# Fitting a helical minibinder to a DUF3310 domain-containing protein

How does a small protein grip a surface crowded with acidic side chains, when water already solvates them so well? This site on a DUF3310 domain-containing protein mixes glutamates and aspartates with arginines and patches of hydrocarbon, so a binder must cover the nonpolar parts without stranding the charges.

The target sequence: MGGEHYRSPVQHWDYVELNGLRYTEGCATKYATRNRKKHEDPRQDLEKAIHYVEKVQDLYRNGVLLPRSAPVAITPDAFAAANGLTEDEAEVVRLLTFWESDPELTAALNLLRKMIEEVGA

The starting binder, 76 residues long: SQEARDKFQKEYREYRASYRDYQRQDREYRQLVRQDPSAFAEYRKWRREFSGQMGDVYLKYYEARVEYRRAQRAAQ

The predicted pose of the binder on its target:
């Protein structure tokens, strides 16, 4: 039937490569969404995601990394649906995909911190 | 649900207005720095502070959007 070949039509690697995300954006989105699929303490992955968003922001502030302007091949909503992401996880992916300036990166940090607080509750 | 819809629309408008103000001020600061590079320190300070404020405004808009979407699903 071929169902095995279709189980994961949009893996994180596909999302990164086909949309042209840079290393730091790729890592940030990987760690922000990885905790759904592991038994480990999700706070560690979320802290790693924060670290990488902070790196994106630092690179932008220093003029090293500019926002991406190219249209995406895979939308954040499509990636989220294919991977069963929560609303917060999907929004982090959206922010890291479409950020245009410093405020969107700060918004992603605030959302990730909120997610950590919800785990600790 | 009408309350959730009204709050979402209000927060969206406030976020949009704040973001336009950020973009305008960012353009003005970049022009100032081009004319006088010593202004770069002031630009970085403003950007950091305004970005922090915008992150909070965005989160309010996002949370209102989530609540509106949940209210829509509950009504179906």
């Amino acid at each position: 039937m071929g169902g095995e070949h279709y189980r994961s039509p949009v893996q994180h690697w596909d999302y990164v490569e086909l949309n042209g995300l840079r290393y730091t954006e790729g890592c940030a989105t990987k760690y922000a969404t990885r905790n759904r699929k592991k038994h480990e303490d999700p706070r560690q992955d979320l802290e790693k995601a924060i670290h990488y968003v902070e790196k994106v922001q630092d690179l932008y502030r220093n003029g090293v990394l500019l926002p991406r302007s190219a249209p995406v091949a895979i939308t954040p909503d499509a990636f989220a649906a294919a991977n069963g992401l929560t609303e917060d996880e999907a929004e982090v992916v959206r922010l890291l995909t479409f950020w245009e300036s410093d405020p969107e990166l700060t918004a992603a940090l605030n959302l990730l911190r909120k997610m950590i607080e919800e785990v600790g509750a | 649900s009408q309350e959730a819809r009204d709050k979402f629309q209000k927060e969206y408008r406030e976020y949009r207005a704040s973001y336009r103000d950020y973009q305008r001020q960012d353009r003005e600061y970049r022009q100032l720095v081009r004319q006088d590079p010593s202004a770069f320190a002031e630009y970085r300070k403003w950007r950091r502070e305004f970005s922090g404020q915008m992150g909070d405004v965005y989160l309010k808009y996002y949370e209102a959007r989530v609540e509106y979407r949940r209210a829509q699903r509950a009504a179906q």

All structures and binding outcomes here come from computational prediction, not from measurement. Every replacement is made in the binder, and each candidate is compared with the baseline, the best design so far.

## The middle of helix 2 and its neighbors

What happens with Y62R, given that Tyr62 hydrogen-bonds to the target's Asp88 and the backbone of Glu87 and Asp88, and rests against its Glu91 and Leu111? The candidate is expected to be a far weaker binder, with no reliable placement on the target. Arginine complements the acids, but probably cannot reproduce the ring's combination of packing and hydrogen bonding.

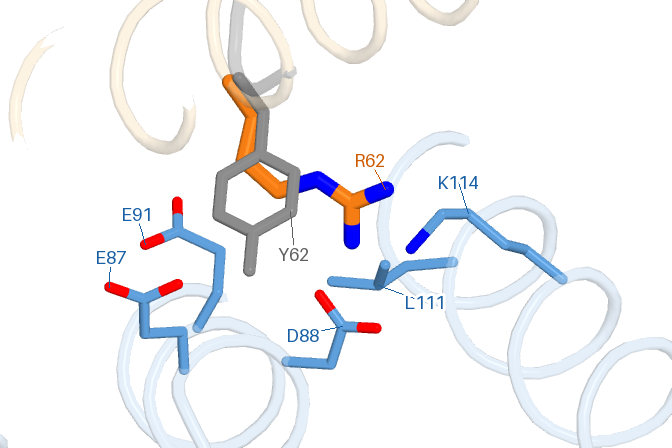
Y62R overlaid on the baseline pose, with the old side chain gray, the new one orange, and target residues including Glu87, Asp88, Glu91 and Leu111 blue. Dashes in these pictures mark polar contacts in a single prediction; the text counts only contacts that most of the models share.

How does the pair Y22F and L59A fare, where Tyr22 on helix 1 lies against target Pro103 and Leu59 grazes target Asn110 and Leu111? A much weaker binder is predicted, and its position is uncertain. The lost hydroxyl, the shortened side chain or both could be responsible.

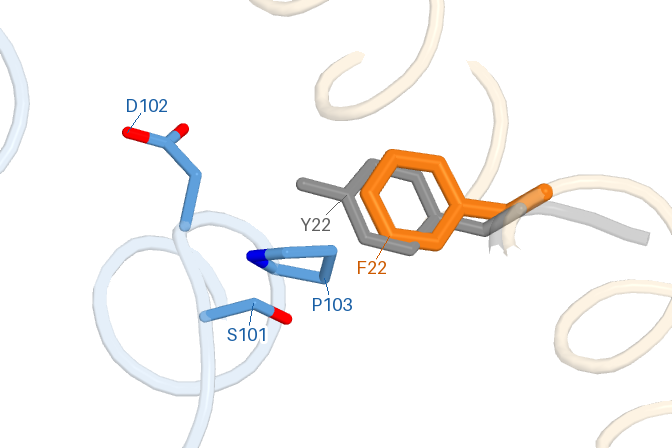
Y22F overlaid on the baseline pose, beside target Ser101, Asp102 and Pro103.

What if L59H alone changes that light contact with target Asn110 and Leu111? This too is expected to bind far more weakly, and no dependable complex emerges. A polar ring may be a poor substitute for leucine beside the target's own leucine.

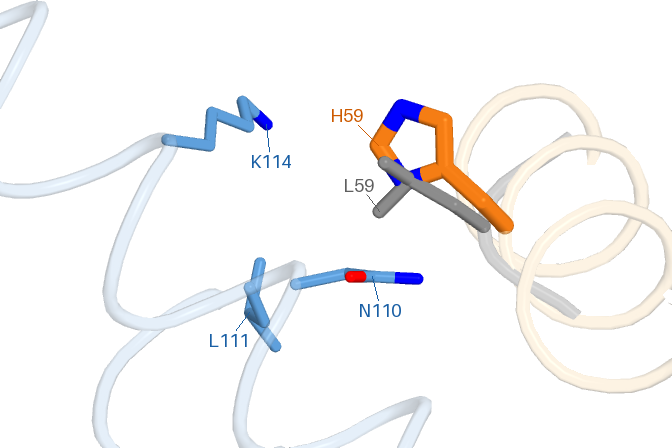
L59H with target Asn110, Leu111 and Lys114.

Asp56 also just reaches target Asn110, so what does D56S do? Predicted binding is essentially unchanged, and the replacement is not kept. Serine makes the same faint contact, suggesting that the charge here matters little.

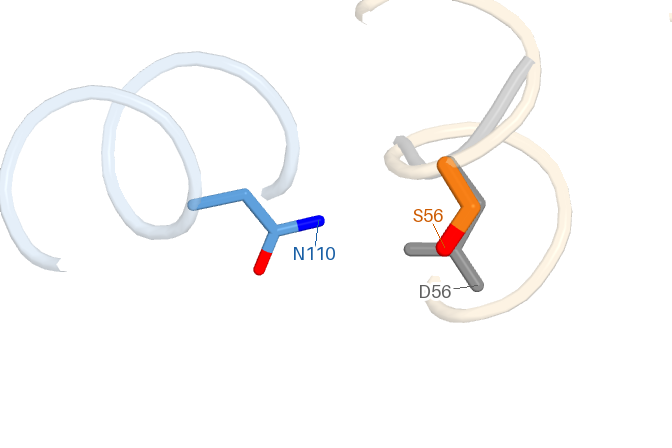
D56S beside target Asn110.

Tyr58 hydrogen-bonds to target Glu91 and nestles against target Leu95 and Ala107; what follows from Y58R? We should expect a far weaker binder, with no trustworthy bound arrangement. Arginine could in principle pair with the glutamate, but its charge probably suits the nonpolar neighbors badly.

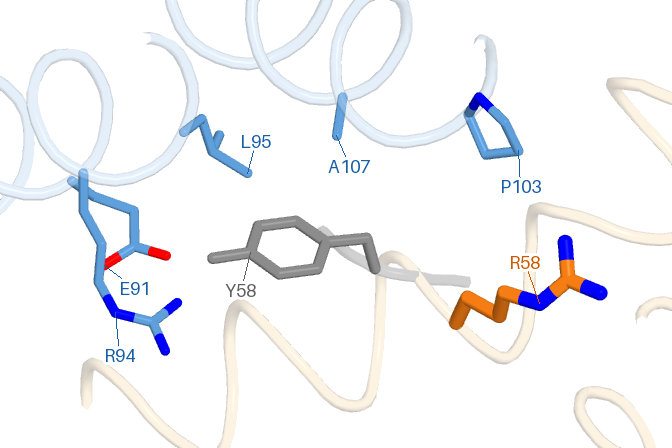
Y58R overlaid on the baseline pose, near target Glu91, Arg94, Leu95 and Ala107.

## The outer edges

What comes of R73Y, at an arginine that forms a salt bridge with target Glu87? The candidate is expected to bind about as well as the baseline, which stays. Tyr73 finds no lasting contact, so the bridge seems dispensable, perhaps because binder Arg70 also pairs with that glutamate.

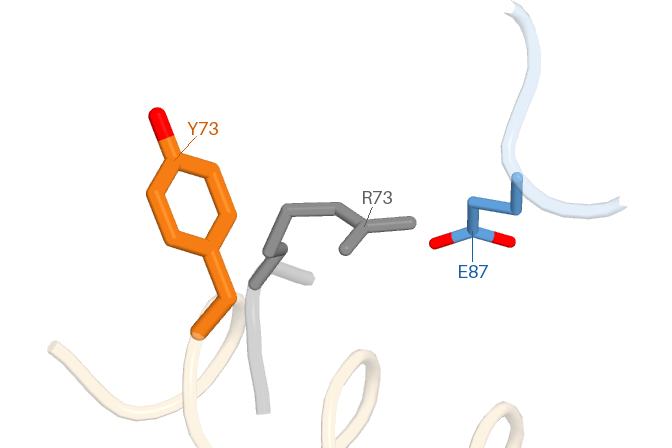
R73Y with target Glu87.

And R30H, on helix 1, where Arg30 donates a hydrogen bond to target Tyr60? This candidate is expected to be a stronger binder and becomes the baseline. His30 has no persistent contact with the target, so the contacts do not explain the gain.

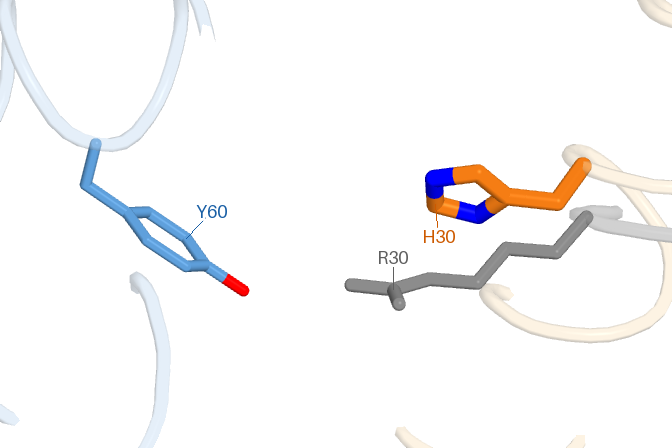
R30H with target Tyr60.

## Opposite the target's leucines

How does Y58L fare, putting a nonpolar side chain where tyrosine meets target Glu91, Leu95 and Ala107? The prediction is a much weaker binder that cannot be placed with confidence. Since both arginine and leucine fall short, the position probably needs ring and hydroxyl together, though neither is tested separately.

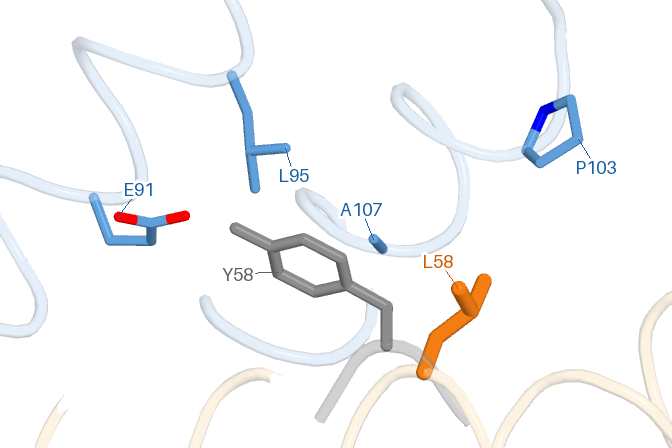
Y58L overlaid on the baseline pose, among target Glu91, Leu95, Pro103 and Ala107.

In this baseline Leu59 sits against target Asn110 and Leu111, so what does L59Y bring? Binding is expected to be far weaker, again without a well-defined complex. The larger ring may not fit the space available.

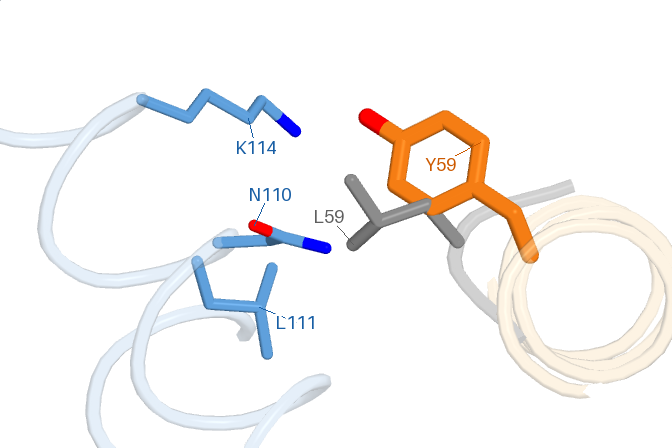
L59Y near target Asn110, Leu111 and Lys114.

What about going smaller against those same residues, with L59V? A weaker binder is expected, though the drop is less severe. Val59 only brushes target Asn110 and misses Leu111, and a new salt bridge from binder Glu63 to target Lys114 does not make up the difference. Taken together, the replacements here suggest a preference for an aliphatic side chain of leucine's length and shape.

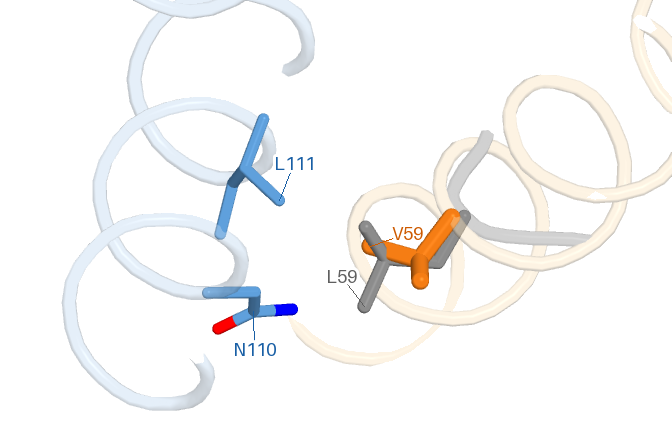
L59V beside target Asn110 and Leu111.

## Around the target's acidic loop and Arg61

Binder Tyr19 hydrogen-bonds to target Ser101 and Glu104 and leans on Pro103, while binder Arg47 touches target Asp102 and the similarly charged Arg61. What happens when Y19K and R47Q come together? The result is expected to be a stronger binder, and both are carried forward.

Lys19 forms salt bridges with target Glu100 and Glu104, and Gln47 retains the contact with target Asp102. Elsewhere, binder Tyr15 gains a hydrogen bond to target Glu104, and binder Arg44 gains one to the backbone of target Arg61. Better charge pairing and reduced repulsion are both plausible causes, but neither replacement can be credited alone.

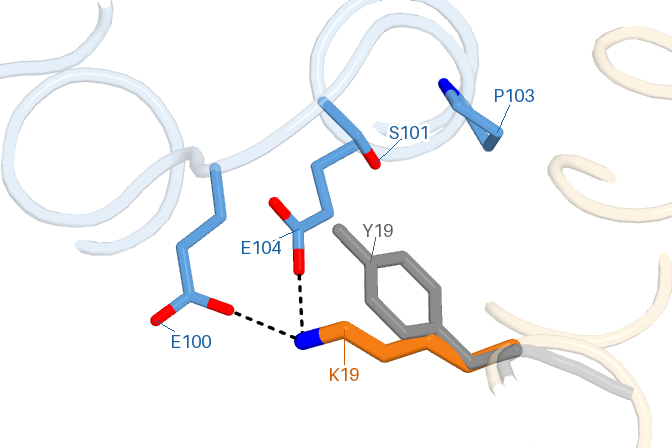
Y19K with target Glu100, Ser101, Pro103 and Glu104.

Arg48 only skims target Arg61; where does R48S lead? It gives a stronger predicted binder and a new baseline. Ser48 makes equally slight contact, while binder Arg69 no longer sits close to target Arg94. Less repulsion between positive charges may help, although the local contacts offer little evidence.

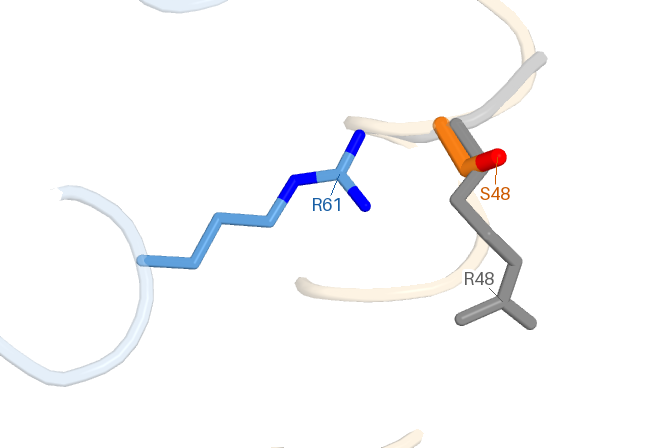
R48S beside target Arg61.

## Along helix 2, facing target Thr106 and Glu87

What does G52E do at a glycine that scarcely meets target Thr106? The candidate is expected to be neither stronger nor weaker as a binder, so glycine stays. Glu52 merely grazes target Thr106 and Asn110, and probably remains mostly in water.

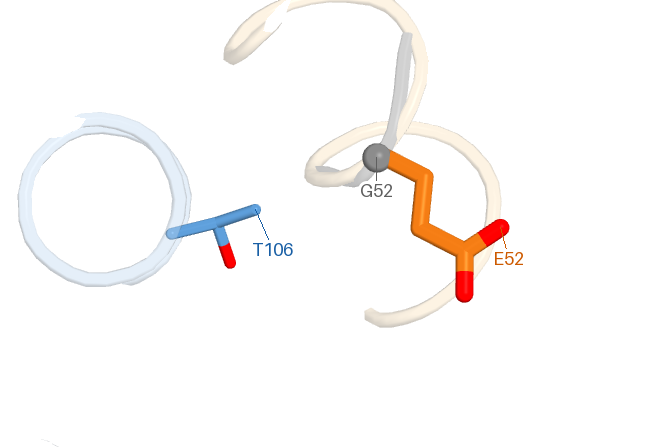
G52E near target Thr106.

How does R73Q fare, with a neutral amide replacing the arginine paired with target Glu87? Expected binding holds about level, and the baseline keeps Arg73. Like tyrosine before it, Gln73 makes no stable contact, which again suggests that this salt bridge adds little.

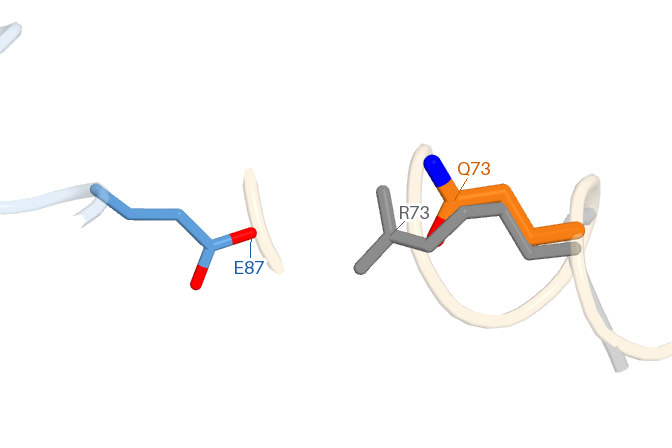
R73Q with target Glu87.

Val66 rests against that same target glutamate, so what should we expect of V66H? The candidate is predicted to be a far weaker binder, even though His66 hydrogen-bonds to target Glu87 and the backbone of binder Gly55 to target Asn110. Meanwhile, binder Tyr15 and Asp56 lose hydrogen bonds to target Glu104 and Asn110, respectively, and binder Leu59 parts from target Leu111. The bulkier ring may shift how the whole binder sits.

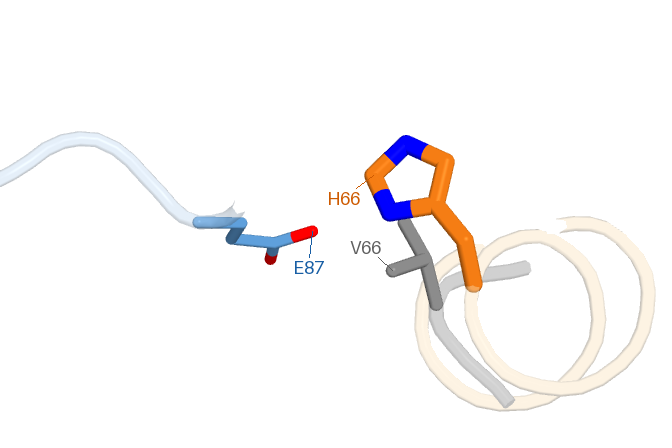
V66H beside target Glu87.

What about G55A, which adds a methyl group where Gly55 lightly touches target Pro103, Thr106, Ala107 and Asn110? A stronger binder is expected, and the replacement is kept. Ala55 settles against target Thr106 and Ala107, although binder Asp56 loses its hydrogen bond to target Asn110 and binder Leu59 its packing against target Leu111. The methyl probably fills a small gap, and alanine also favors a helix more than glycine does.

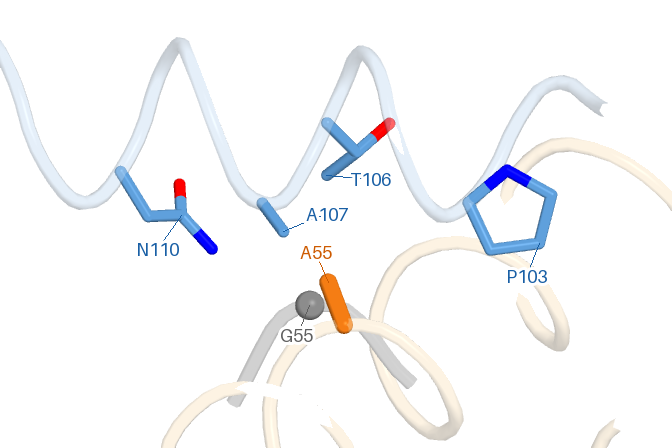
G55A among target Pro103, Thr106, Ala107 and Asn110.

## The whole interface

The best design combines Y19K, R30H, R47Q, R48S and G55A. It is expected to be a far stronger binder than the starting design, and its interface is modelled with confidence.

Its sequence: SQEARDKFQKEYREYRASKRDYQRQDREYHQLVRQDPSAFAEYRKWQSEFSGQMADVYLKYYEARVEYRRAQRAAQ

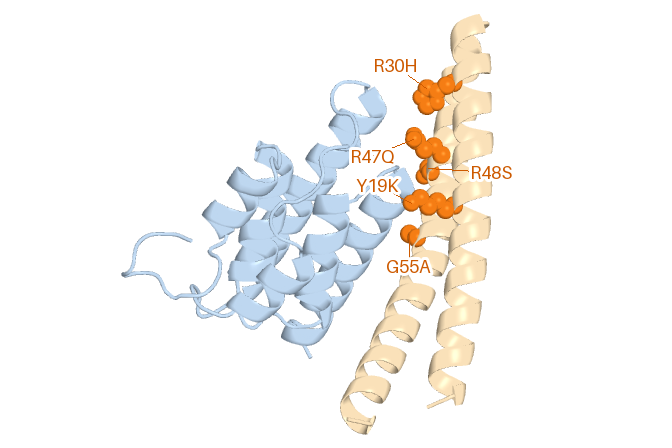
The final complex, with the target pale blue, the binder pale orange and the side chains that differ from the start as orange spheres.

So what does this target want? The predictions favor a core on binder helix 2 in which Tyr58 and Tyr62 cover nonpolar surface while hydrogen-bonding to target Glu91 and Asp88. Around them they favor modest nonpolar side chains: alanine at 55, leucine at 59 and valine at 66. Binder Tyr22 and Met54 cover target Pro103, though neither is tested alone.

Toward the edges, the predictions favor binder Lys19 facing the acidic loop together with neutral Gln47, as well as Ser48 near target Arg61 and, for unclear reasons, His30. Binder positions 52, 56 and 73 tolerate the replacements tried. The choices to avoid, by these predictions, are arginine at 58 or 62, leucine at 58, rings at 59 or 66, and a shorter side chain at 59. Even on this acidic surface, a positive charge or an extra hydrogen bond appears to be no substitute for a close fit at the center.